# An antibody Fv against a DUF1311 protein from Enterobacter

How does an antibody cover a helical surface that is greasy in the middle and oppositely charged on its flanks? This site on a DUF1311 domain-containing protein from Enterobacter sets valine, methionine and isoleucine between a run of aspartates and a pair of arginines. Burying such charges costs water, and a binder has to repay that cost.

Target sequence: MKVIYQKIYTIIESRNVPDVAKNFELAQKSWLVSRENWCDVQGFMIGSPMYSVFRMDMNISRVDDLNDLLDQIQN

Starting Fv: VH: EVQLVESGGGLVQPGGSLRLSCAASGFTISDGPMHWVRKAPGKGLEWVARIDISKGRTRYADSVKGRFTISADTSKNTAYLQMNSLRAEDTAVYYCSRLDFRVYGVKEYWGQGTLVTVSS VL: DIQMTQSPSSLSASVGDRVTITCRASQDVDDALAWYQEKPGKAPKLLIYSASFLESGVPSRFSGSRSGTDFTLTISSLQPEDFATYYCQQLDGRHDTFGQGTKVEIK

Modelled complex:
Amino acid sequence: MKVIYQKIYTIIESRNVPDVAKNFELAQKSWLVSRENWCDVQGFMIGSPMYSVFRMDMNISRVDDLNDLLDQIQN
Amino acid sequence: EVQLVESGGGLVQPGGSLRLSCAASGFTISDGPMHWVRKAPGKGLEWVARIDISKGRTRYADSVKGRFTISADTSKNTAYLQMNSLRAEDTAVYYCSRLDFRVYGVKEYWGQGTLVTVSS
Amino acid sequence: DIQMTQSPSSLSASVGDRVTITCRASQDVDDALAWYQEKPGKAPKLLIYSASFLESGVPSRFSGSRSGTDFTLTISSLQPEDFATYYCQQLDGRHDTFGQGTKVEIK
């Protein structure tokens, strides 16, 4: 995830759109906080496997979204 | 009982085409991702493709992109791999699989595999 | 694309030995790593997911760990049924890349 994020950030930055770059950074930071809090709720309320299972599911989905964005802005 | 049954393997010449099928029973394929994974003779496992029907997404290994197409028919509960412009290096046993983290832990299912041989 | 480098490619061990297999990712993949066991003529079987979590029904002698981009599968006391080929797979990239495999053979 970190590498795909950095690739997208570099492209946005190269297009001299600093407000968009800031929003992208804030969106990803907020998403990471939400992931940890939601996975903690799942792990506490259901059981310890669910923290890791939901974290895995959330990460896979986010990486797919970031790759879709990269494909759209690179082409 | 969950089953994945691959079919459609066989002998084909280079440049030819073949369509693999993966018939699923015991679960609904549209509820999570389906994969194709291959194992060439004397080689390790290679991930080939993923389809996530609910999200309208496909992903392909670079080695097959532009030549292979993963698809699904939800009315038949079946995933497909259309293989075009086949090459000798595509010779492998092809597995379909389900690896799903969405519901009550990990769900992992594999078919038995189907052999594809690309040879003159 | 993310490369997964397994080491060793093969090893020989005796029943009761501690076996360690490593997998290095070419970039950070977080904890999105799985370990599989493959036996001849059979489909692969998931052992470990999220780098360190044991799949249901897998013996407790199997364990996984992570240090940065280095991942380790450990078999604490090798059993006769553990002679197989082992693969890591990363699930953090555009592609779900496998390592090249490690064959564990009887000494």
């Amino acid at each position: 995830m970190k590498v795909i994020y950095q690739k997208i950030y570099t492209i946005i930055e190269s297009r001299n759109v600093p407000d968009v770059a800031k929003n992208f950074e804030l969106a990803q930071k907020s998403w990471l906080v939400s992931r940890e809090n939601w996975c903690d709720v799942q792990g506490f309320m259901i059981g310890s496997p669910m923290y890791s299972v939901f974290r895995m599911d959330m990460n896979i989905s986010r990486v797919d979204d970031l790759n879709d964005l990269l494909d759209q802005i690179q082409n | 009982e969950v089953q994945l049954v691959e079919s459609g393997g066989g002998l084909v010449q280079p440049g030819g085409s073949l369509r693999l099928s993966c018939a699923a029973s015991g679960f609904t394929i549209s509820d999570g991702p389906m994969h194709w994974v291959r194992k060439a003779p004397g080689k390790g496992l290679e991930w080939v493709a993923r389809i996530d029907i609910s999200k309208g997404r496909t992903r392909y290994a670079d080695s097959v992109k532009g030549r292979f197409t993963i698809s699904a028919d939800t009315s038949k509960n079946t995933a497909y791999l259309q293989m075009n412009s086949l090459r000798a290096e595509d010779t492998a046993v092809y597995y379909c699989s389900r690896l799903d983290f969405r519901v009550y832990g990990v769900k992992e299912y594999w078919g038995q595999g189907t052999l594809v041989t690309v040879s003159s | 694309d993310i490369q997964m480098t397994q080491s060793p490619s093969s090893l020989s061990a005796s029943v009761g030995d501690r076996v360690t297999i490593t997998c290095r990712a070419s970039q950070d993949v977080d904890d999105a790593l799985a370990w599989y066991q493959e036996k001849p003529g059979k489909a692969p079987k998931l052992l470990i997911y999220s780098a360190s979590f044991l799949e249901s029904g897998v013996p407790s002698r199997f364990s996984g760990s992570r240090s940065g981009t280095d991942f380790t599968l450990t078999i604490s006391s090798l059993q006769p049924e553990d002679f197989a080929t082992y693969y890591c797979q990363q699930l953090d990239g555009r592609h779900d890349t496998f390592g090249q495999g490690t064959k564990v053979e009887i000494k």

All structures and binding effects here are predicted by computation, and none is measured. Numbering runs sequentially along each chain, without an antibody numbering scheme. Binder residues are marked heavy-chain or light-chain. Each variant is built on and compared with the template, the best design up to that point.

## CDR-L3 and CDR-H2

We begin with light-chain D92→L, where the aspartate hydrogen-bonds to the backbone of target M1. This variant is predicted to gain a great deal of affinity, and it becomes the template. The leucine lies against target N59, I60 and V63, while salt bridges from light-chain D28 and D31 disappear. Covering a largely nonpolar patch is probably worth more than holding a carboxylate against the chain terminus.

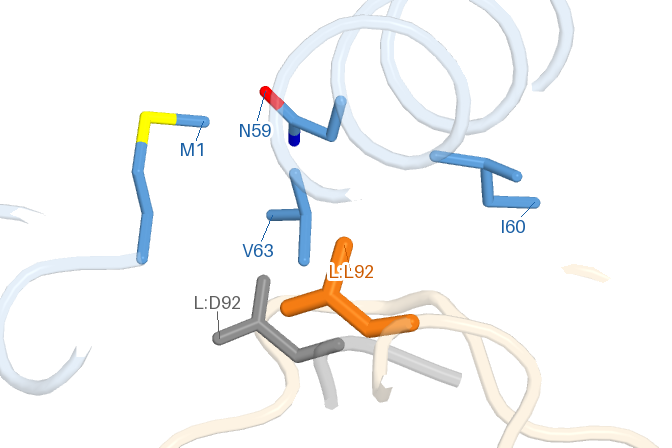
Light-chain D92→L near target M1, N59, I60 and V63, with the old side chain gray, the new one orange and target residues blue. Dashes in these pictures mark polar contacts in a single prediction; some don't hold up in repeat predictions, and the text doesn't count them.

Heavy-chain R59→Y replaces an arginine that forms salt bridges with target D64 and D68 and a hydrogen bond to the D64 backbone. The predicted change in binding is a large decrease, so the template stays. Tyrosine merely rests on D64, and a neutral ring presumably cannot compensate the clustered carboxylates.

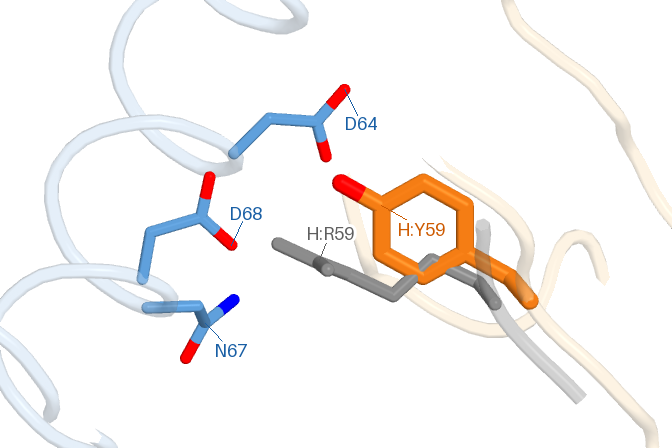
Heavy-chain R59→Y with target D64, N67 and D68.

## The hydrophobic center and its edges

Heavy-chain F101→S / light-chain F53→K exchanges two rings, the first lying across target V53, M56, D57 and I60, the second on target P49 and S52. The computed verdict is greatly reduced binding, and the pair is dropped. The serine only grazes I60, while the lysine hydrogen-bonds to S52 and touches V53. Lost nonpolar burial is the likely cause, though we cannot divide it between the two positions.

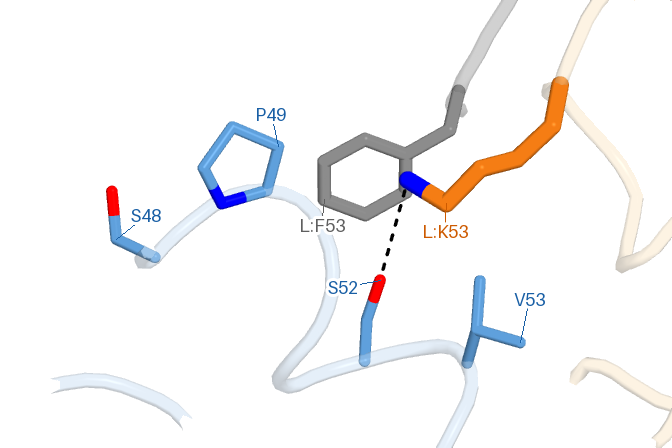
Light-chain F53→K with target S48, P49, S52 and V53.

In heavy-chain R102→Y / V103→P, the original arginine just brushes target M50 and the valine sits on target I46. The variant loses affinity in the prediction and is set aside. The proline meets M50, with a hydrogen bond between the backbones, but the tyrosine hardly reaches target V53 and heavy-chain V106 loses its contact there. CDR-H3 may be trading away better packing than it gains.

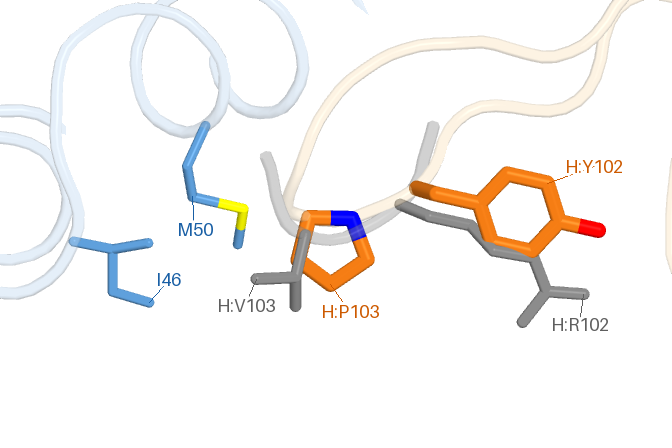
Heavy-chain V103→P / R102→Y with target I46 and M50.

## The basic patch

Light-chain D30→K reverses the charge of a residue that pairs with target R55 and hydrogen-bonds to target N59. The modelled effect is a large decrease in binding, leaving the template as it is. The complex no longer settles into a reliable pose, so there are no new contacts to read. Repulsion from target R55 and nearby R35 is a reasonable inference.

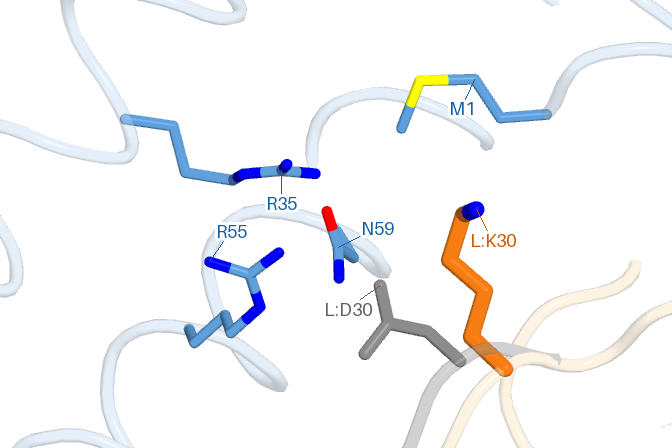
Light-chain D30→K with target M1, R35, R55 and N59.

## Around target V53 and M56

Light-chain Y49→W enlarges a framework residue that rests on target V53. The verdict is essentially unchanged predicted binding, and tyrosine stays in the template. The indole touches target S52 as well as V53, but heavy-chain V106 comes off V53, so the gain and loss may cancel.

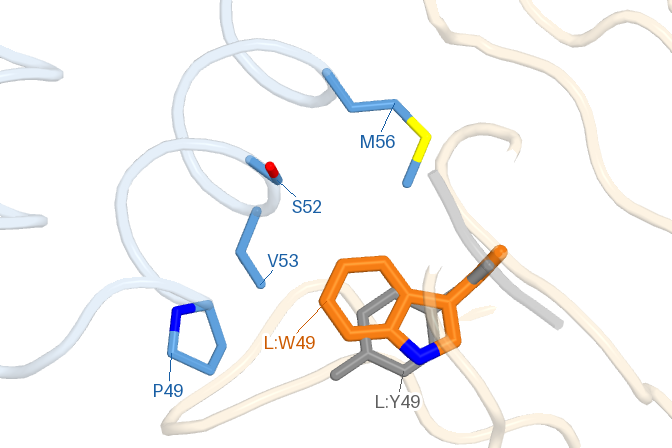
Light-chain Y49→W with target P49, S52, V53 and M56.

Heavy-chain F101→Y adds a hydroxyl to the ring covering target V53, M56, D57 and I60. This variant is expected to lose affinity and is not kept. The tyrosine retains these neighbors except I60. Taken with the serine variant, this suggests a site that prefers a large, wholly nonpolar side chain.

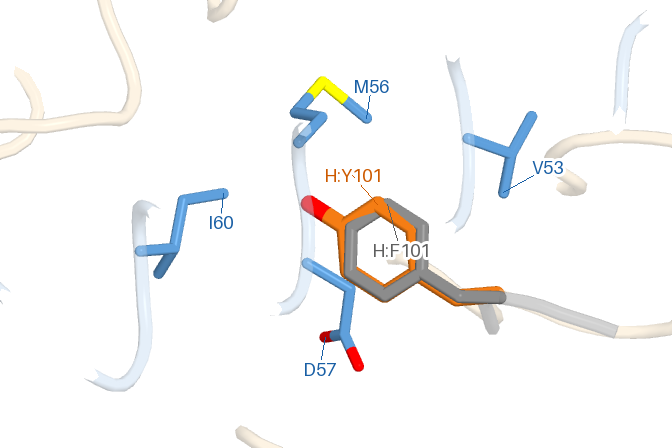
Heavy-chain F101→Y with target V53, M56, D57 and I60.

Next comes heavy-chain G32→R / V103→P / Y104→H with light-chain A32→V. The glycine has no persistent partner, the valine and tyrosine both touch target I46, and the alanine sits on target M56. Predicted binding increases, and all four substitutions enter the template. The arginine forms a salt bridge with target D57, and light-chain V32 spans target M56 and I60 as light-chain L92 releases I60. The proline and histidine only skim the surface. The new ion pair and fuller packing are plausible contributors, but neither is tested alone.

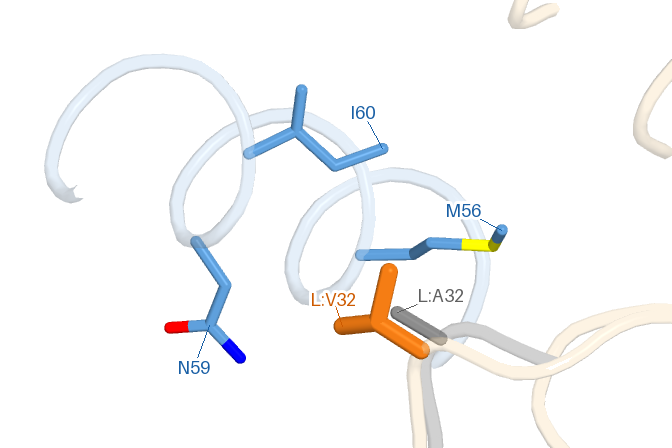
Light-chain A32→V with target M56, N59 and I60.

Heavy-chain R102→G / light-chain Y49→W removes an arginine that grazes target M50 and V53 and again enlarges the tyrosine on V53. The computed verdict is improved binding, and both are carried forward. Glycine remains marginal to the interface, while tryptophan now spreads over target P49, S52, V53 and M56. Heavy-chain F101 loses I60 and heavy-chain V106 loses V53, so those particular contacts appear dispensable. Since tryptophan alone made no difference earlier, the benefit may come from the glycine, the altered template or the combination.

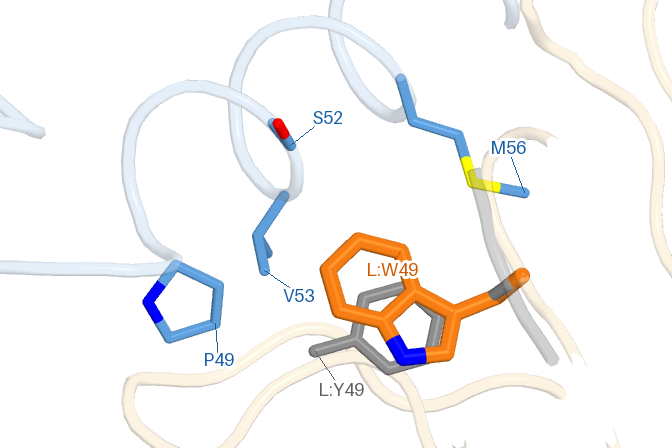
Light-chain Y49→W, made alongside heavy-chain R102→G, with target P49, S52, V53 and M56.

In heavy-chain G105→S / light-chain F53→I, the glycine lightly touches target P49 and V53, and the phenylalanine covers target P49 and S52. The variant is predicted to lose affinity, and the template stands. Serine only brushes V53, and isoleucine only brushes S52. A flat ring may suit this edge better than a branched side chain, although the serine could also strain CDR-H3.

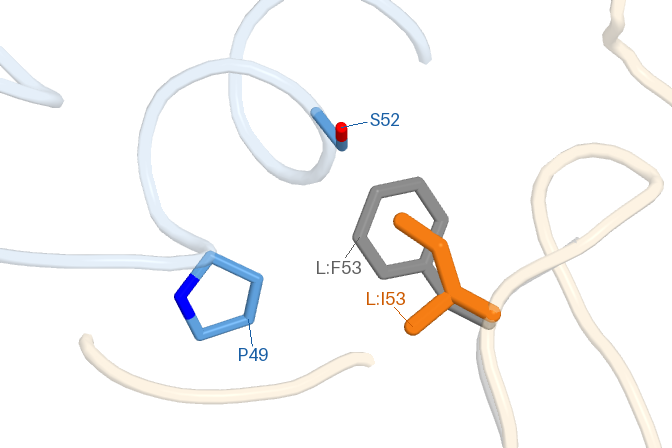
Light-chain F53→I with target P49 and S52.

## The periphery and CDR-L1

Heavy-chain E108→A comes with light-chain D31→Q / S52→D / H95→Q. Of the original residues, only the aspartate engages the target, through a salt bridge to R55 that is present in this template. The computed change in binding is an increase, and the set joins the template. None of the new side chains makes a lasting contact, though light-chain D30 regains its hydrogen bond to target N59. The contacts do not really explain this result.

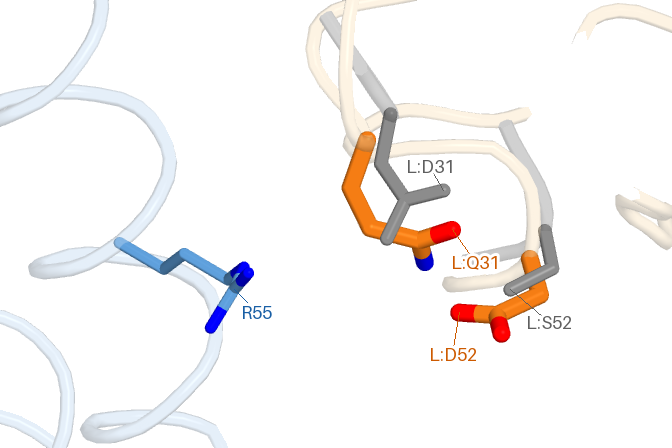
Light-chain D31→Q / S52→D with target R55.

Light-chain V32→P alters a residue now nestled against target M56, N59 and I60. The verdict is reduced predicted binding, so valine stays. Proline keeps M56 and I60 but loses N59. Its ring probably fills the space less well, and may also constrain the CDR-L1 backbone.

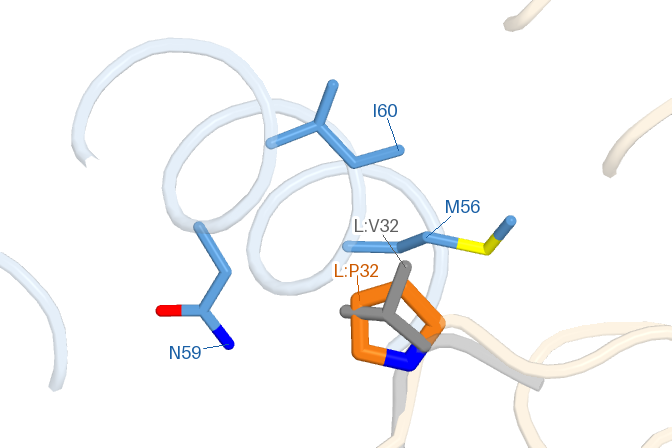
Light-chain V32→P with target M56, N59 and I60.

## The acidic run and its neighbors

Heavy-chain R57→K is combined with light-chain D28→N / S50→I / F53→Y. The arginine lies along target D64, D65 and D68 and pairs with each. The aspartate grazes target M1, the serine grazes target S52 and M56, and the phenylalanine covers target P49 and S52. This variant is predicted to lose much affinity and is discarded.

Lysine keeps the salt bridges to D65 and D68 but hydrogen-bonds only to the backbone of D64. The asparagine has no steady partner, the isoleucine contacts target S52, V53 and M56, and the tyrosine moves onto target M50 and V53. Meanwhile, light-chain D30 loses target R55 and heavy-chain F101 loses target M56. The pose seems to shift at the expense of established contacts, and no single substitution can be blamed.

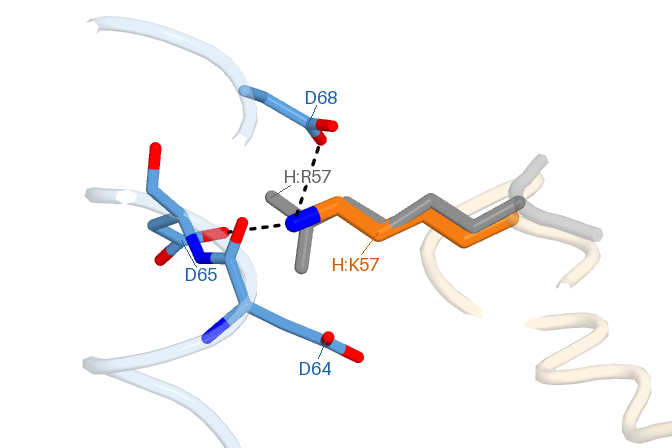
Heavy-chain R57→K with target D64, D65 and D68, the old binder superimposed on the new pose.

Light-chain Q31→Y / W49→Y / L92→W / R94→D changes a glutamine with no steady partner, the tryptophan on target P49, S52 and V53, and the leucine on target N59 and V63. It also replaces an arginine that lies against and hydrogen-bonds to target N67 while pairing with target D71. Modelled binding shows a large decrease, and the template is retained.

On the light chain, Y31 scarcely reaches target R55, Y49 touches target V53 and M56, and W92 adds target M1 to the leucine's contacts. The new aspartate still touches N67 but sits close to D71, and heavy-chain R59 switches from target D64 to D71. Repulsion between carboxylates is a likely contributor, though it is not isolated.

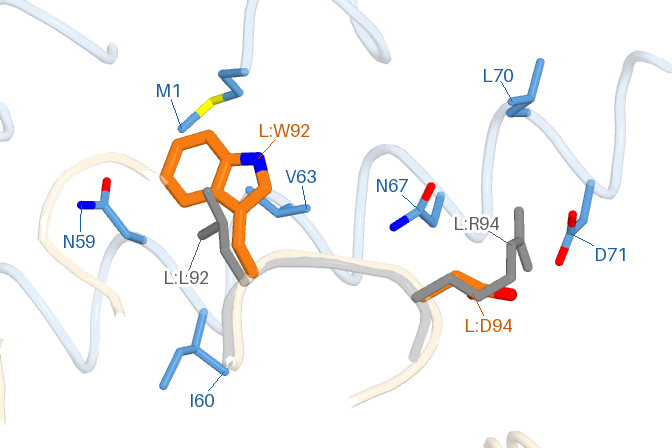
Light-chain L92→W / R94→D with target M1, N59, I60, V63, N67, L70 and D71.

Light-chain L92→R / R94→N revisits the leucine on target N59 and V63 and the arginine holding target N67 and D71. The computed verdict is greatly reduced binding, and neither substitution is adopted. The new arginine touches target M1 and V63 but brings its charge near target R35. The asparagine rests on N67 with no bridge to D71. Added repulsion and lost attraction could both matter.

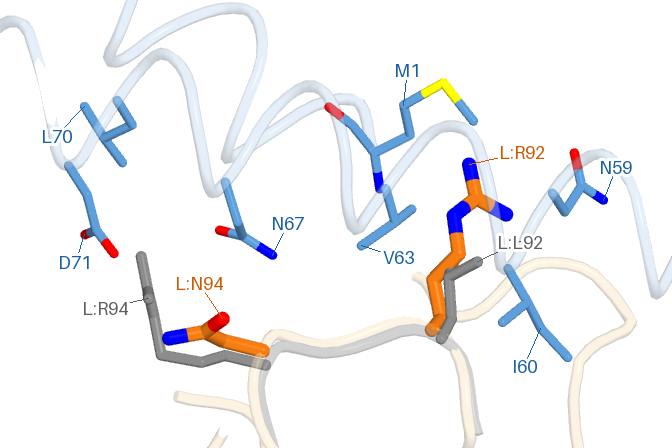
Light-chain L92→R / R94→N with target M1, N59, I60, V63, N67, L70 and D71.

## What the target asks of a binder

The best design carries heavy-chain G32→R / R102→G / V103→P / Y104→H / E108→A and light-chain D31→Q / A32→V / Y49→W / S52→D / L92→L in the sense of retaining the leucine from D92→L, together with light-chain H95→Q. It is predicted to bind far better than the starting Fv, with a confidently modelled interface.

Final Fv: VH: EVQLVESGGGLVQPGGSLRLSCAASGFTISDRPMHWVRKAPGKGLEWVARIDISKGRTRYADSVKGRFTISADTSKNTAYLQMNSLRAEDTAVYYCSRLDFGPHGVKAYWGQGTLVTVSS VL: DIQMTQSPSSLSASVGDRVTITCRASQDVDQVLAWYQEKPGKAPKLLIWSADFLESGVPSRFSGSRSGTDFTLTISSLQPEDFATYYCQQLLGRQDTFGQGTKVEIK

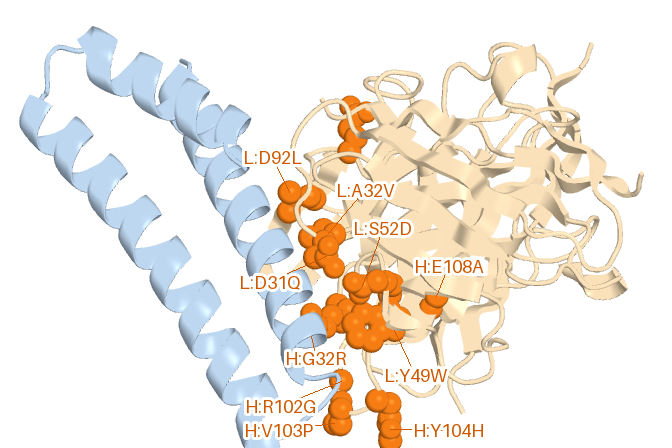
The whole final complex, with the target pale blue, the binder pale orange and side chains that differ from the start as orange spheres.

The predictions favor nonpolar cover over the center of the site: phenylalanine at heavy-chain 101 on target V53 and M56, valine at light-chain 32 on target M56 and I60, and leucine at light-chain 92 on target N59 and V63. Of these, the leucine is the clearest isolated gain. Aromatic rings at light-chain 49 and 53 cover the edge around target P49 and S52, although their support comes mainly from combined variants.

Around that center, they favor matched charges. Heavy-chain R50, K55, R57 and R59 meet target D64, D65 and D68, heavy-chain R32 meets target D57, and light-chain R94 meets target D71. Light-chain D30 faces target R35 and R55. Some salt bridges are expendable, since the final design does without those from light-chain D28 and D31.

The changes to avoid, by these predictions, are positive charge near the target's arginines, loss or reversal of the charges facing its acidic run, polar replacements for heavy-chain F101, and proline at light-chain 32.